# Mutations in a nanobody designed against the ribonuclease VapC

Target, ribonuclease VapC from Nocardia: MTVYLDTNILIRHFTQDPPEMGRRATAFLAESETLFLPDLILAETVYVLQSVYQVPRPQVAALSRALIGSRNIATDDLALLIRAVDVYEHHRLSFADAYLVALAESDPGSAVASFDKGIGKVGTARRIEPVP

Starting nanobody, numbered sequentially along the chain: QVQLQESGGGLVQAGGSLRLSCAASGTISSVSTTGWYRQAPGKERELVAGIFGNVPTNYADSVKGRFTISRDNAKNTVYLQMNSLKPEDTAVYYCAVFILDVSSPFPYTDYWGQGTQVTVSS

Here is the predicted structure of the unmutated complex.
Amino acid sequence: MTVYLDTNILIRHFTQDPPEMGRRATAFLAESETLFLPDLILAETVYVLQSVYQVPRPQVAALSRALIGSRNIATDDLALLIRAVDVYEHHRLSFADAYLVALAESDPGSAVASFDKGIGKVGTARRIEPVP
Amino acid sequence: QVQLQESGGGLVQAGGSLRLSCAASGTISSVSTTGWYRQAPGKERELVAGIFGNVPTNYADSVKGRFTISRDNAKNTVYLQMNSLKPEDTAVYYCAVFILDVSSPFPYTDYWGQGTQVTVSS
């Protein structure tokens, strides 16, 4: 049976706050065999780590890689997420924007509609800006 | 491998202040949970304060409002500012870092300092 991970489980594990819930979350993650991490939950976790706990970007990326690289955690498209985390870490983009870049890279002939010029500056995905 | 160096302990009168420092040797590139723990004679070791990222996560009820945990990322150092010290704060204080192993992200690898004595005289 697939068990879908909630953001709060991940945050309790990473922060150990409160310690009792952190210990329980850590044990659950270590002992479970069929966990699934939805892309949306990864994105929310990145946001909470960066915005709420003020974790530096390289460290948020390292935690994200640890999650998606775990053998007991399945994801929909691991290669996509690996690339999204790489873009997030090395470019000054939100994770959502980095995810869009990774999607566009994986889909030949696609583009990202965005007002954020930073998406185009990655250099690997076409950005189109809506006209007046 | 991480090595932790505590400093700032000593003898102080009640009502006084001390600032403990926990400096990590080497590069800590992984995200870590850092905590200050203390153990008084005849008592179990207890968590005093914890920090994750740059945000304090825990304070023992007995130290709330008096102690402040903080991190200086540039110096790779975590501090415990201890104000309004009481004789009951007398203990050996330990710094501990729990590091996520990127190859096995769920068991933390823990590193502990050797401890620094804090003695608060009445």

All structures and binding changes described here are computed, not measured in the laboratory.

## Trial 1: lysine in place of Thr33, alanine in place of Gly53, tyrosine in place of Leu100, phenylalanine in place of Tyr108

These changes seem to hurt predicted binding, and the starting design remains the template. In that design, Thr33 in CDR1 hydrogen-bonds to the backbone of target Phe14, and Leu100 in CDR3 packs against the same residue. The variant has no reliable pose, so the cause is unresolved.

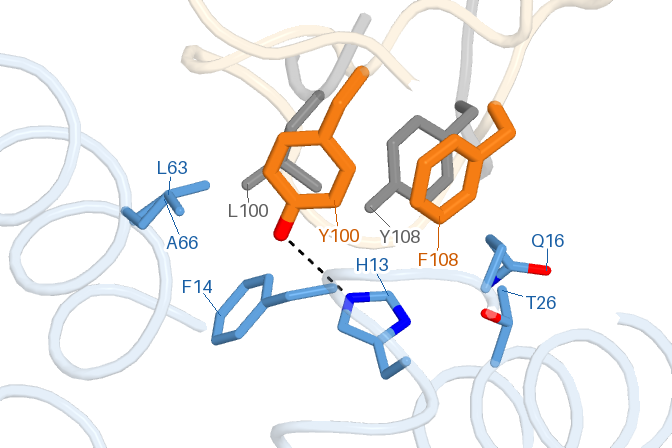
Mutations at Leu100 and Tyr108 near target His13, Phe14 and Gln16, with old side chains gray, new ones orange and target residues blue. Throughout, dashed lines are the polar contacts of just the one model drawn; the text goes by what most predictions agree on, which may be fewer bonds.

## Trial 2: methionine in place of Phe52, alanine in place of Val55, phenylalanine in place of Thr57, glycine in place of Leu100

Predicted binding is impaired, and the mutations are dropped. The template's Phe52 in CDR2 lies against target Phe14, Thr15, Leu49, Tyr53 and Val55, a largely hydrophobic patch. Binder Val55 and Thr57 also touch target Tyr53. Disturbing this cluster may be costly, but the variant cannot be placed with confidence.

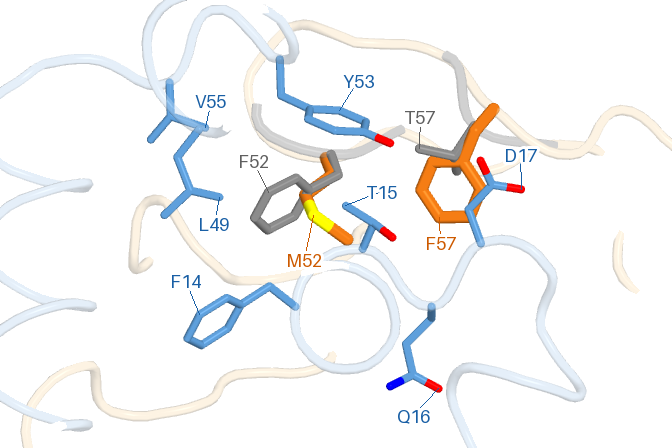
Mutations at Phe52 and Thr57, overlaid on the template's pose near target Phe14, Asp17 and Tyr53.

## Trial 3: glycine in place of Asn54

Modelled binding is enhanced by this CDR2 mutation, and the variant becomes the template. Glycine keeps the backbone-to-backbone hydrogen bond with target Tyr53 but loses asparagine's bond to the backbone of target Gln54. The contacts do not explain the gain, although glycine may let the loop turn with less strain.

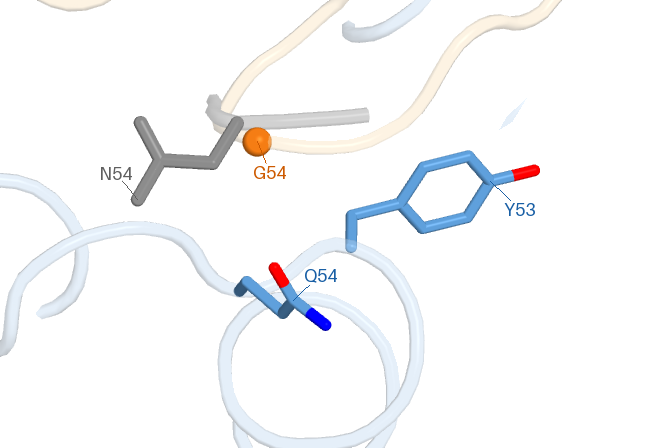
Glycine in place of Asn54, beside target Tyr53 and Gln54.

## Trial 4: glutamine in place of Gly54, tyrosine in place of Leu100, histidine in place of Pro105, tyrosine in place of Phe106

This set leaves the nanobody a much weaker predicted binder, with no dependable pose, and is discarded. In the template's CDR3, Leu100 touches target Phe14 and Leu63, Pro105 touches Ala66, and Phe106 rests among His13, Leu29, Ala30, Ser70 and Ile73. More polar side chains may suit these mostly nonpolar surfaces poorly.

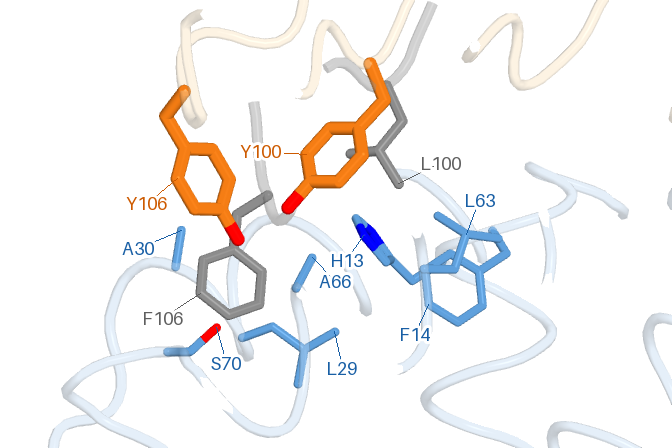
Tyrosines in place of Leu100 and Phe106, overlaid on the template's pose near target Phe14, Leu29 and Leu63.

## Trial 5: methionine in place of Ser30

The methionine change seems to do nothing to predicted binding and is not kept. Neither side chain makes a steady contact with the target from this CDR1 position.

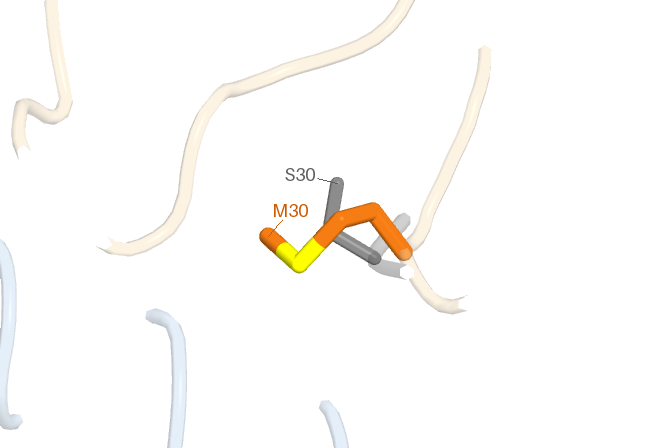
Methionine in place of Ser30, with no target residue close enough to be drawn.

## Trial 6: alanine in place of Phe52

Predicted binding with alanine here is severely impaired, so Phe52 stays. No reliable pose remains. A methyl group presumably cannot cover the patch around target Phe14, Leu49 and Tyr53, which marks the ring as a likely anchor.

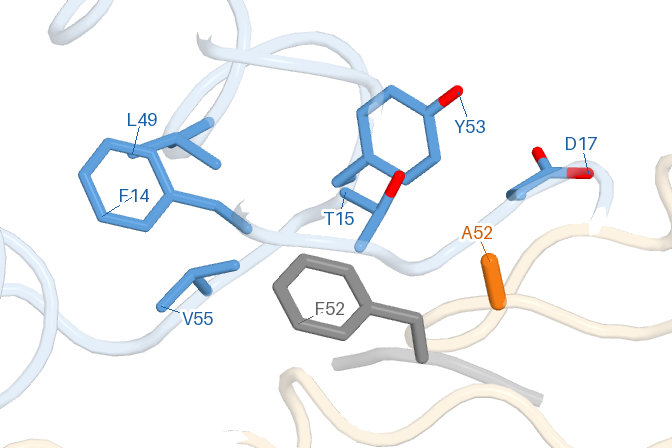
Alanine in place of Phe52, near target Phe14, Leu49, Tyr53 and Val55.

## Trial 7: proline in place of Thr33

Modelled binding is greatly enhanced by proline, which enters the template. Threonine's hydrogen bond, by now to the backbone of target Thr15, gives way to packing against Thr15 and Gln16. Nearby, binder Ser30 gains a hydrogen bond to target Gln59, binder Val31 shifts from Gln59 to target Val55, and Leu100 loses its packing. The rigid ring may both fit the surface and steady CDR1.

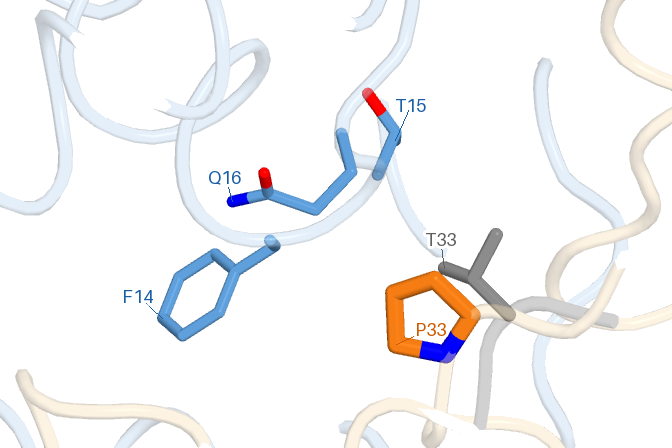
Proline in place of Thr33, beside target Phe14, Thr15 and Gln16.

## Trial 8: aspartate in place of Ser30, glycine in place of Val55, isoleucine in place of Leu100, glutamate in place of Tyr108

These mutations make a far weaker predicted binder and are set aside. The template's Tyr108 in CDR3 packs against target His13 and Gln16 and hydrogen-bonds to the backbone of His13 and Phe14. Losing that ring, or the packing of binder Val55 on target Tyr53 and Gln54, could contribute, but the new pose is too uncertain to tell.

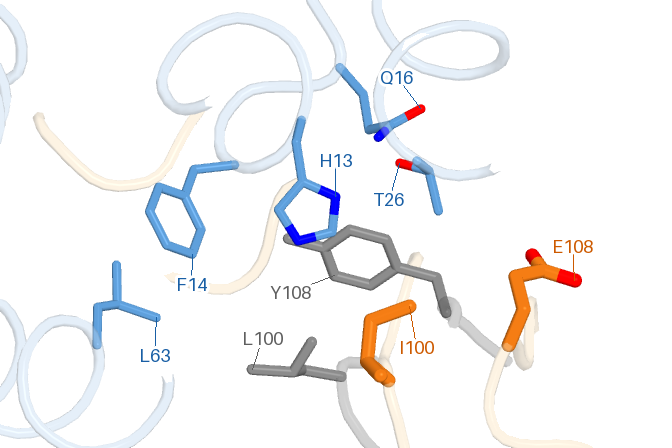
Mutations at Tyr108 and Leu100, overlaid on the template's pose near target His13, Phe14 and Gln16.

## Trial 9: phenylalanine in place of Pro105

The phenylalanine change appears neutral for predicted binding, and Pro105 stays. The backbone hydrogen bond to target His13 persists, while packing extends from target Ala66 and Ser70 to His13, Phe14, Leu67 and Ile73. The site evidently has room for a ring, but the added contact brings no clear gain.

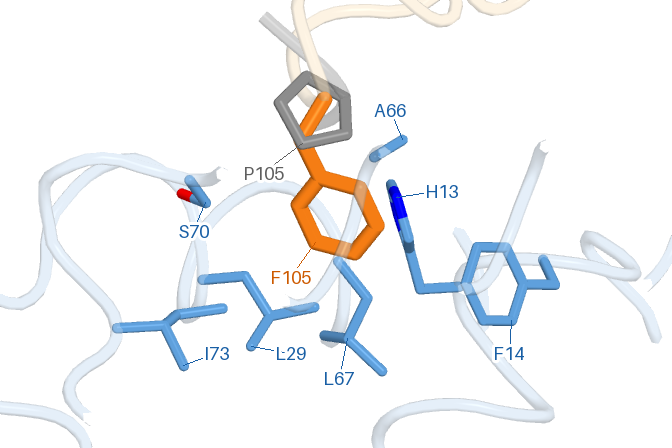
Phenylalanine in place of Pro105, among target His13, Phe14, Ala66 and Leu67.

## Trial 10: serine in place of Gly54, proline in place of Val102, glutamate in place of Pro107, phenylalanine in place of Tyr108

Predicted binding is preserved, and the template is unchanged. Ser54 keeps the backbone bond to target Tyr53 and adds packing on Gln54, while binder positions 102 and 107 make little or no contact. Phe108 loses tyrosine's hydrogen bonds but still packs on target His13 and Gln16. The ring may matter more than the hydroxyl, although new CDR1 bonds to target Gln59 could mask a loss.

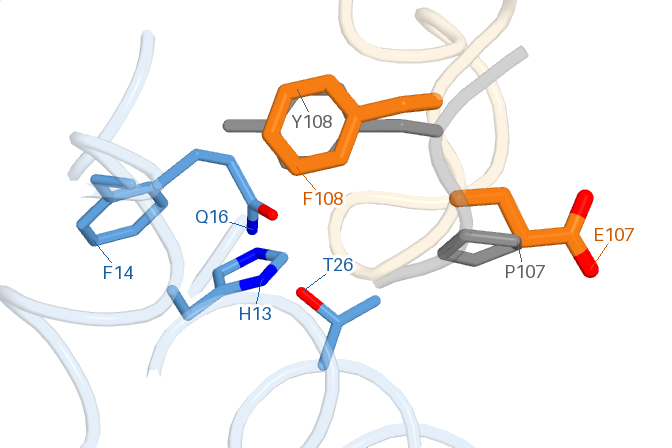
Mutations at Tyr108 and Pro107, near target His13, Gln16 and Thr26.

## Trial 11: aspartate in place of Tyr108

Modelled binding is diminished by aspartate, so Tyr108 is retained. The short, charged side chain only grazes target Thr26, giving up both the packing and the hydrogen bonds around target His13. Binder Ser30 also loses its bond to target Gln59. Together with trial 10, this suggests a preference for an aromatic ring.

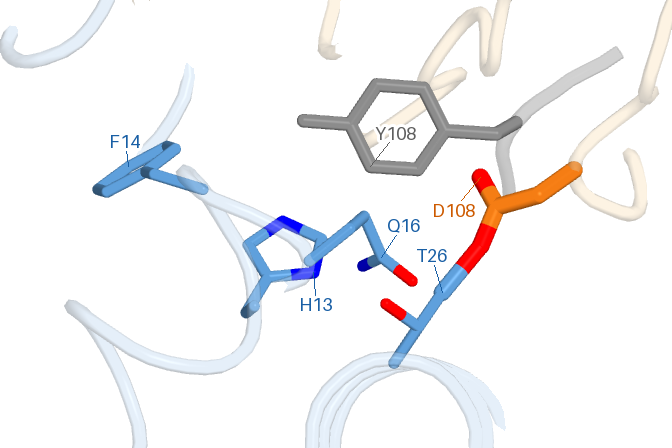
Aspartate in place of Tyr108, near target His13, Phe14, Gln16 and Thr26.

## Trial 12: arginine in place of Phe52

Arginine leaves the nanobody a much weaker predicted binder, without a credible pose, and is not adopted. Its charge is probably ill suited to the patch around target Phe14 and Leu49. Given the alanine result, neither a small nonpolar side chain nor a long charged one appears to replace the ring.

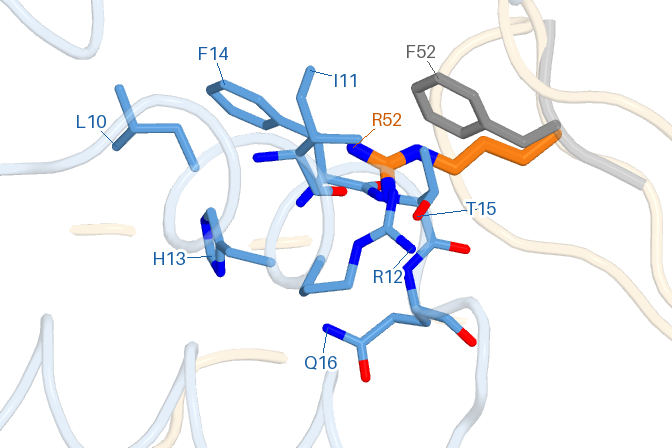
Arginine in place of Phe52, overlaid on the template's pose near target His13, Phe14 and Thr15.

## Trial 13: valine in place of Phe106

The valine change seems to hurt predicted binding and is dropped. Valine still touches target Leu29 and Ala30 and picks up His13 and Thr26, but no longer reaches Ser70 or Ile73. Spanning this site probably takes a larger side chain.

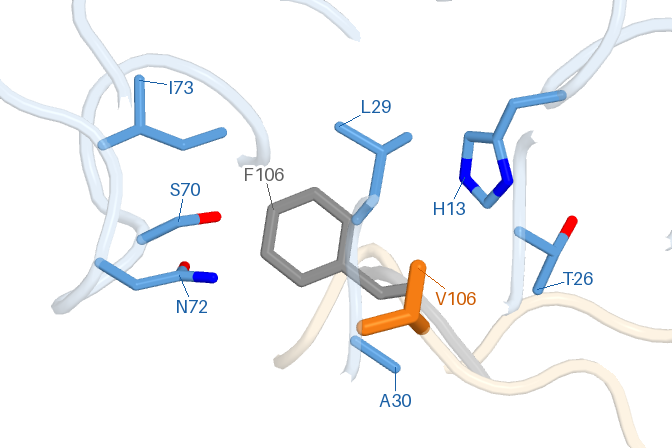
Valine in place of Phe106, near target Leu29, Ala30, Ser70 and Ile73.

## Trial 14: threonine in place of Ser29, glycine in place of Val31, aspartate in place of Gly53, serine in place of Asn58

Predicted binding is sharply impaired, and the template stands. Its Val31 packs on target Val55 and Leu63, and its Asn58 hydrogen-bonds to target Asp17. The mutations remove or shorten those side chains and put a charge near target Tyr53 and Val55. Without a reliable pose, their effects cannot be separated.

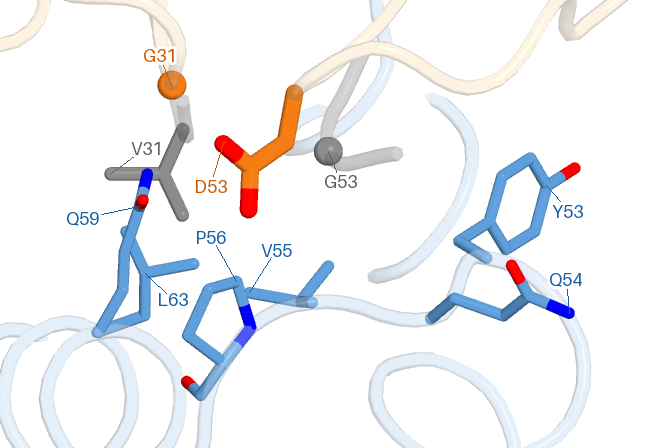
Mutations at Val31 and Gly53, near target Tyr53, Val55 and Leu63.

## Trial 15: glycine in place of Ser30, leucine in place of Phe52, aspartate in place of Gly53, isoleucine in place of Phe106

Modelled binding is greatly diminished by this set, which gives no trustworthy pose and is discarded. The binder loses the rings facing target Phe14 and Leu29, along with the hydroxyl at position 30. The result agrees with the earlier single mutations at 52 and 106 but isolates none of these changes.

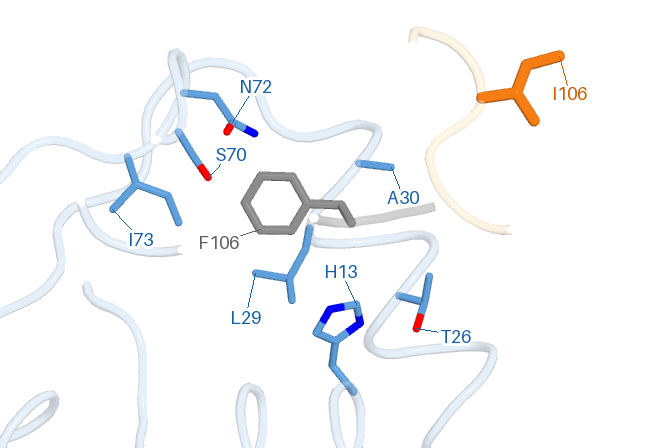
Isoleucine in place of Phe106, overlaid on the template's pose near target Leu29, Ala30 and Ile73.

## Trial 16: arginine in place of Thr57

Arginine makes the nanobody a weaker predicted binder, so Thr57 stays in CDR2. It keeps the packing on target Asp17 and Tyr53 and adds a salt bridge to Asp17, so the contacts do not account for the loss. Desolvating and ordering the long side chain may cost more than the ion pair returns.

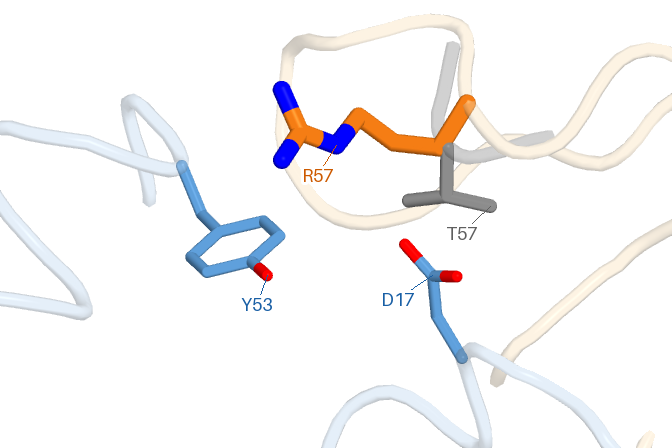
Arginine in place of Thr57, beside target Asp17 and Tyr53.

## Trial 17: aspartate in place of Ser29, tyrosine in place of Val31, isoleucine in place of Val102, tryptophan in place of Phe106

These changes seem to help predicted binding, and all four enter the template. Trp106 keeps the packing on target Leu29, Ala30 and Ile73, trades Ser70 for His13 and Leu67, and hydrogen-bonds to Asn72. Tyr31 packs on target Gln59 and Leu63, whereas valine touched Val55 and Leu63. Binder Asp29 and Ile102 only brush the target, and Leu100 regains target Phe14. The larger rings plausibly fill their sites better, but no mutation is tested alone.

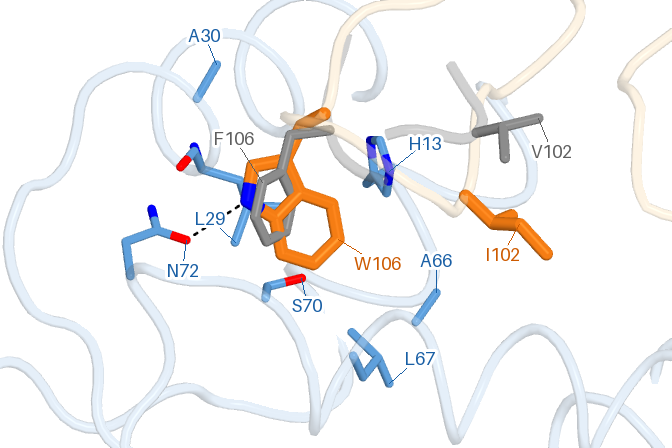
Mutations at Phe106 and Val102, near target His13, Leu29, Ala66, Leu67 and Asn72.

## Trial 18: valine in place of Ser30, glycine in place of Pro33, isoleucine in place of Phe52, alanine in place of Gly54

Predicted binding is heavily impaired, and the mutations are not kept. They remove the hydroxyl that bonds to target Gln59, the proline against target Thr15 and Gln16, and the ring against target Phe14. Any of these losses could contribute, and no reliable pose is available to distinguish them.

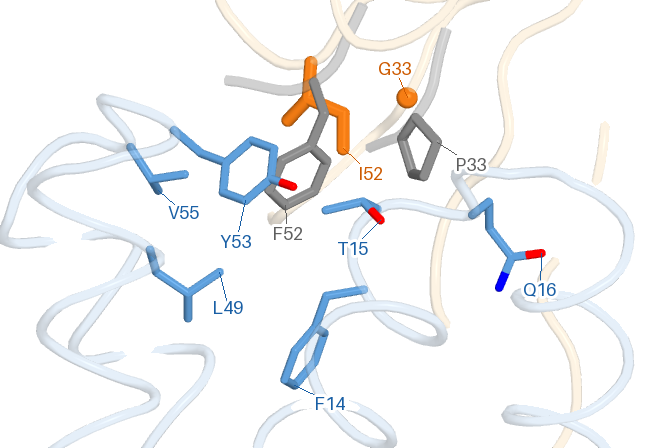
Mutations at Phe52 and Pro33, overlaid on the template's pose near target Phe14, Thr15 and Tyr53.

## The final design

The best design is the template from trial 17, carrying Asp29, Tyr31, Pro33, Gly54, Ile102 and Trp106. Its modelled interface is confident, and it is predicted to bind far better than the starting nanobody.

Final sequence: QVQLQESGGGLVQAGGSLRLSCAASGTIDSYSPTGWYRQAPGKERELVAGIFGGVPTNYADSVKGRFTISRDNAKNTVYLQMNSLKPEDTAVYYCAVFILDISSPWPYTDYWGQGTQVTVSS

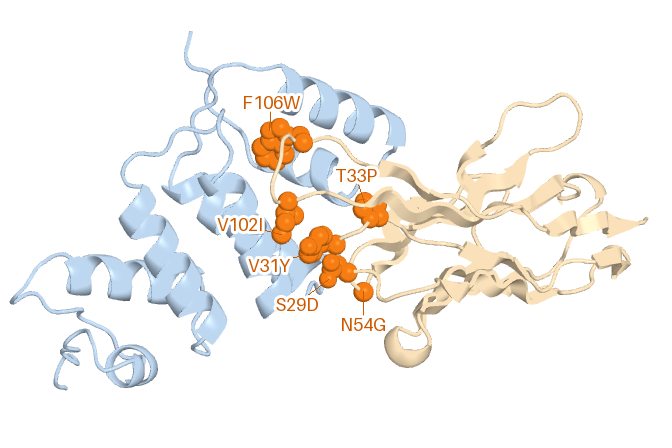
The final complex, with the target pale blue, the binder pale orange and side chains that differ from the start as orange spheres.

## What the predictions favor against VapC

The predictions favor aromatic side chains at three binder positions: Phe52 on the patch around target Phe14, Leu49 and Tyr53, a large ring at 106 reaching from target Leu29 to Ile73, and a ring at 108 against target His13 and Gln16. They also favor proline at 33, against target Thr15 and Gln16, and glycine at 54, where the backbone bonds to target Tyr53.

Supporting contacts, less directly tested, come from binder Ser30 and Tyr31 at target Gln59, Val55 and Thr57 at target Tyr53, Asn58 at target Asp17, Leu100 at target Phe14, and framework Leu47 at target Pro19.

The predictions disfavor alanine or arginine at 52, valine at 106, aspartate at 108 and arginine at 57. Extra contact alone is not enough, since neither broader packing at 105 nor a salt bridge at 57 improves predicted binding.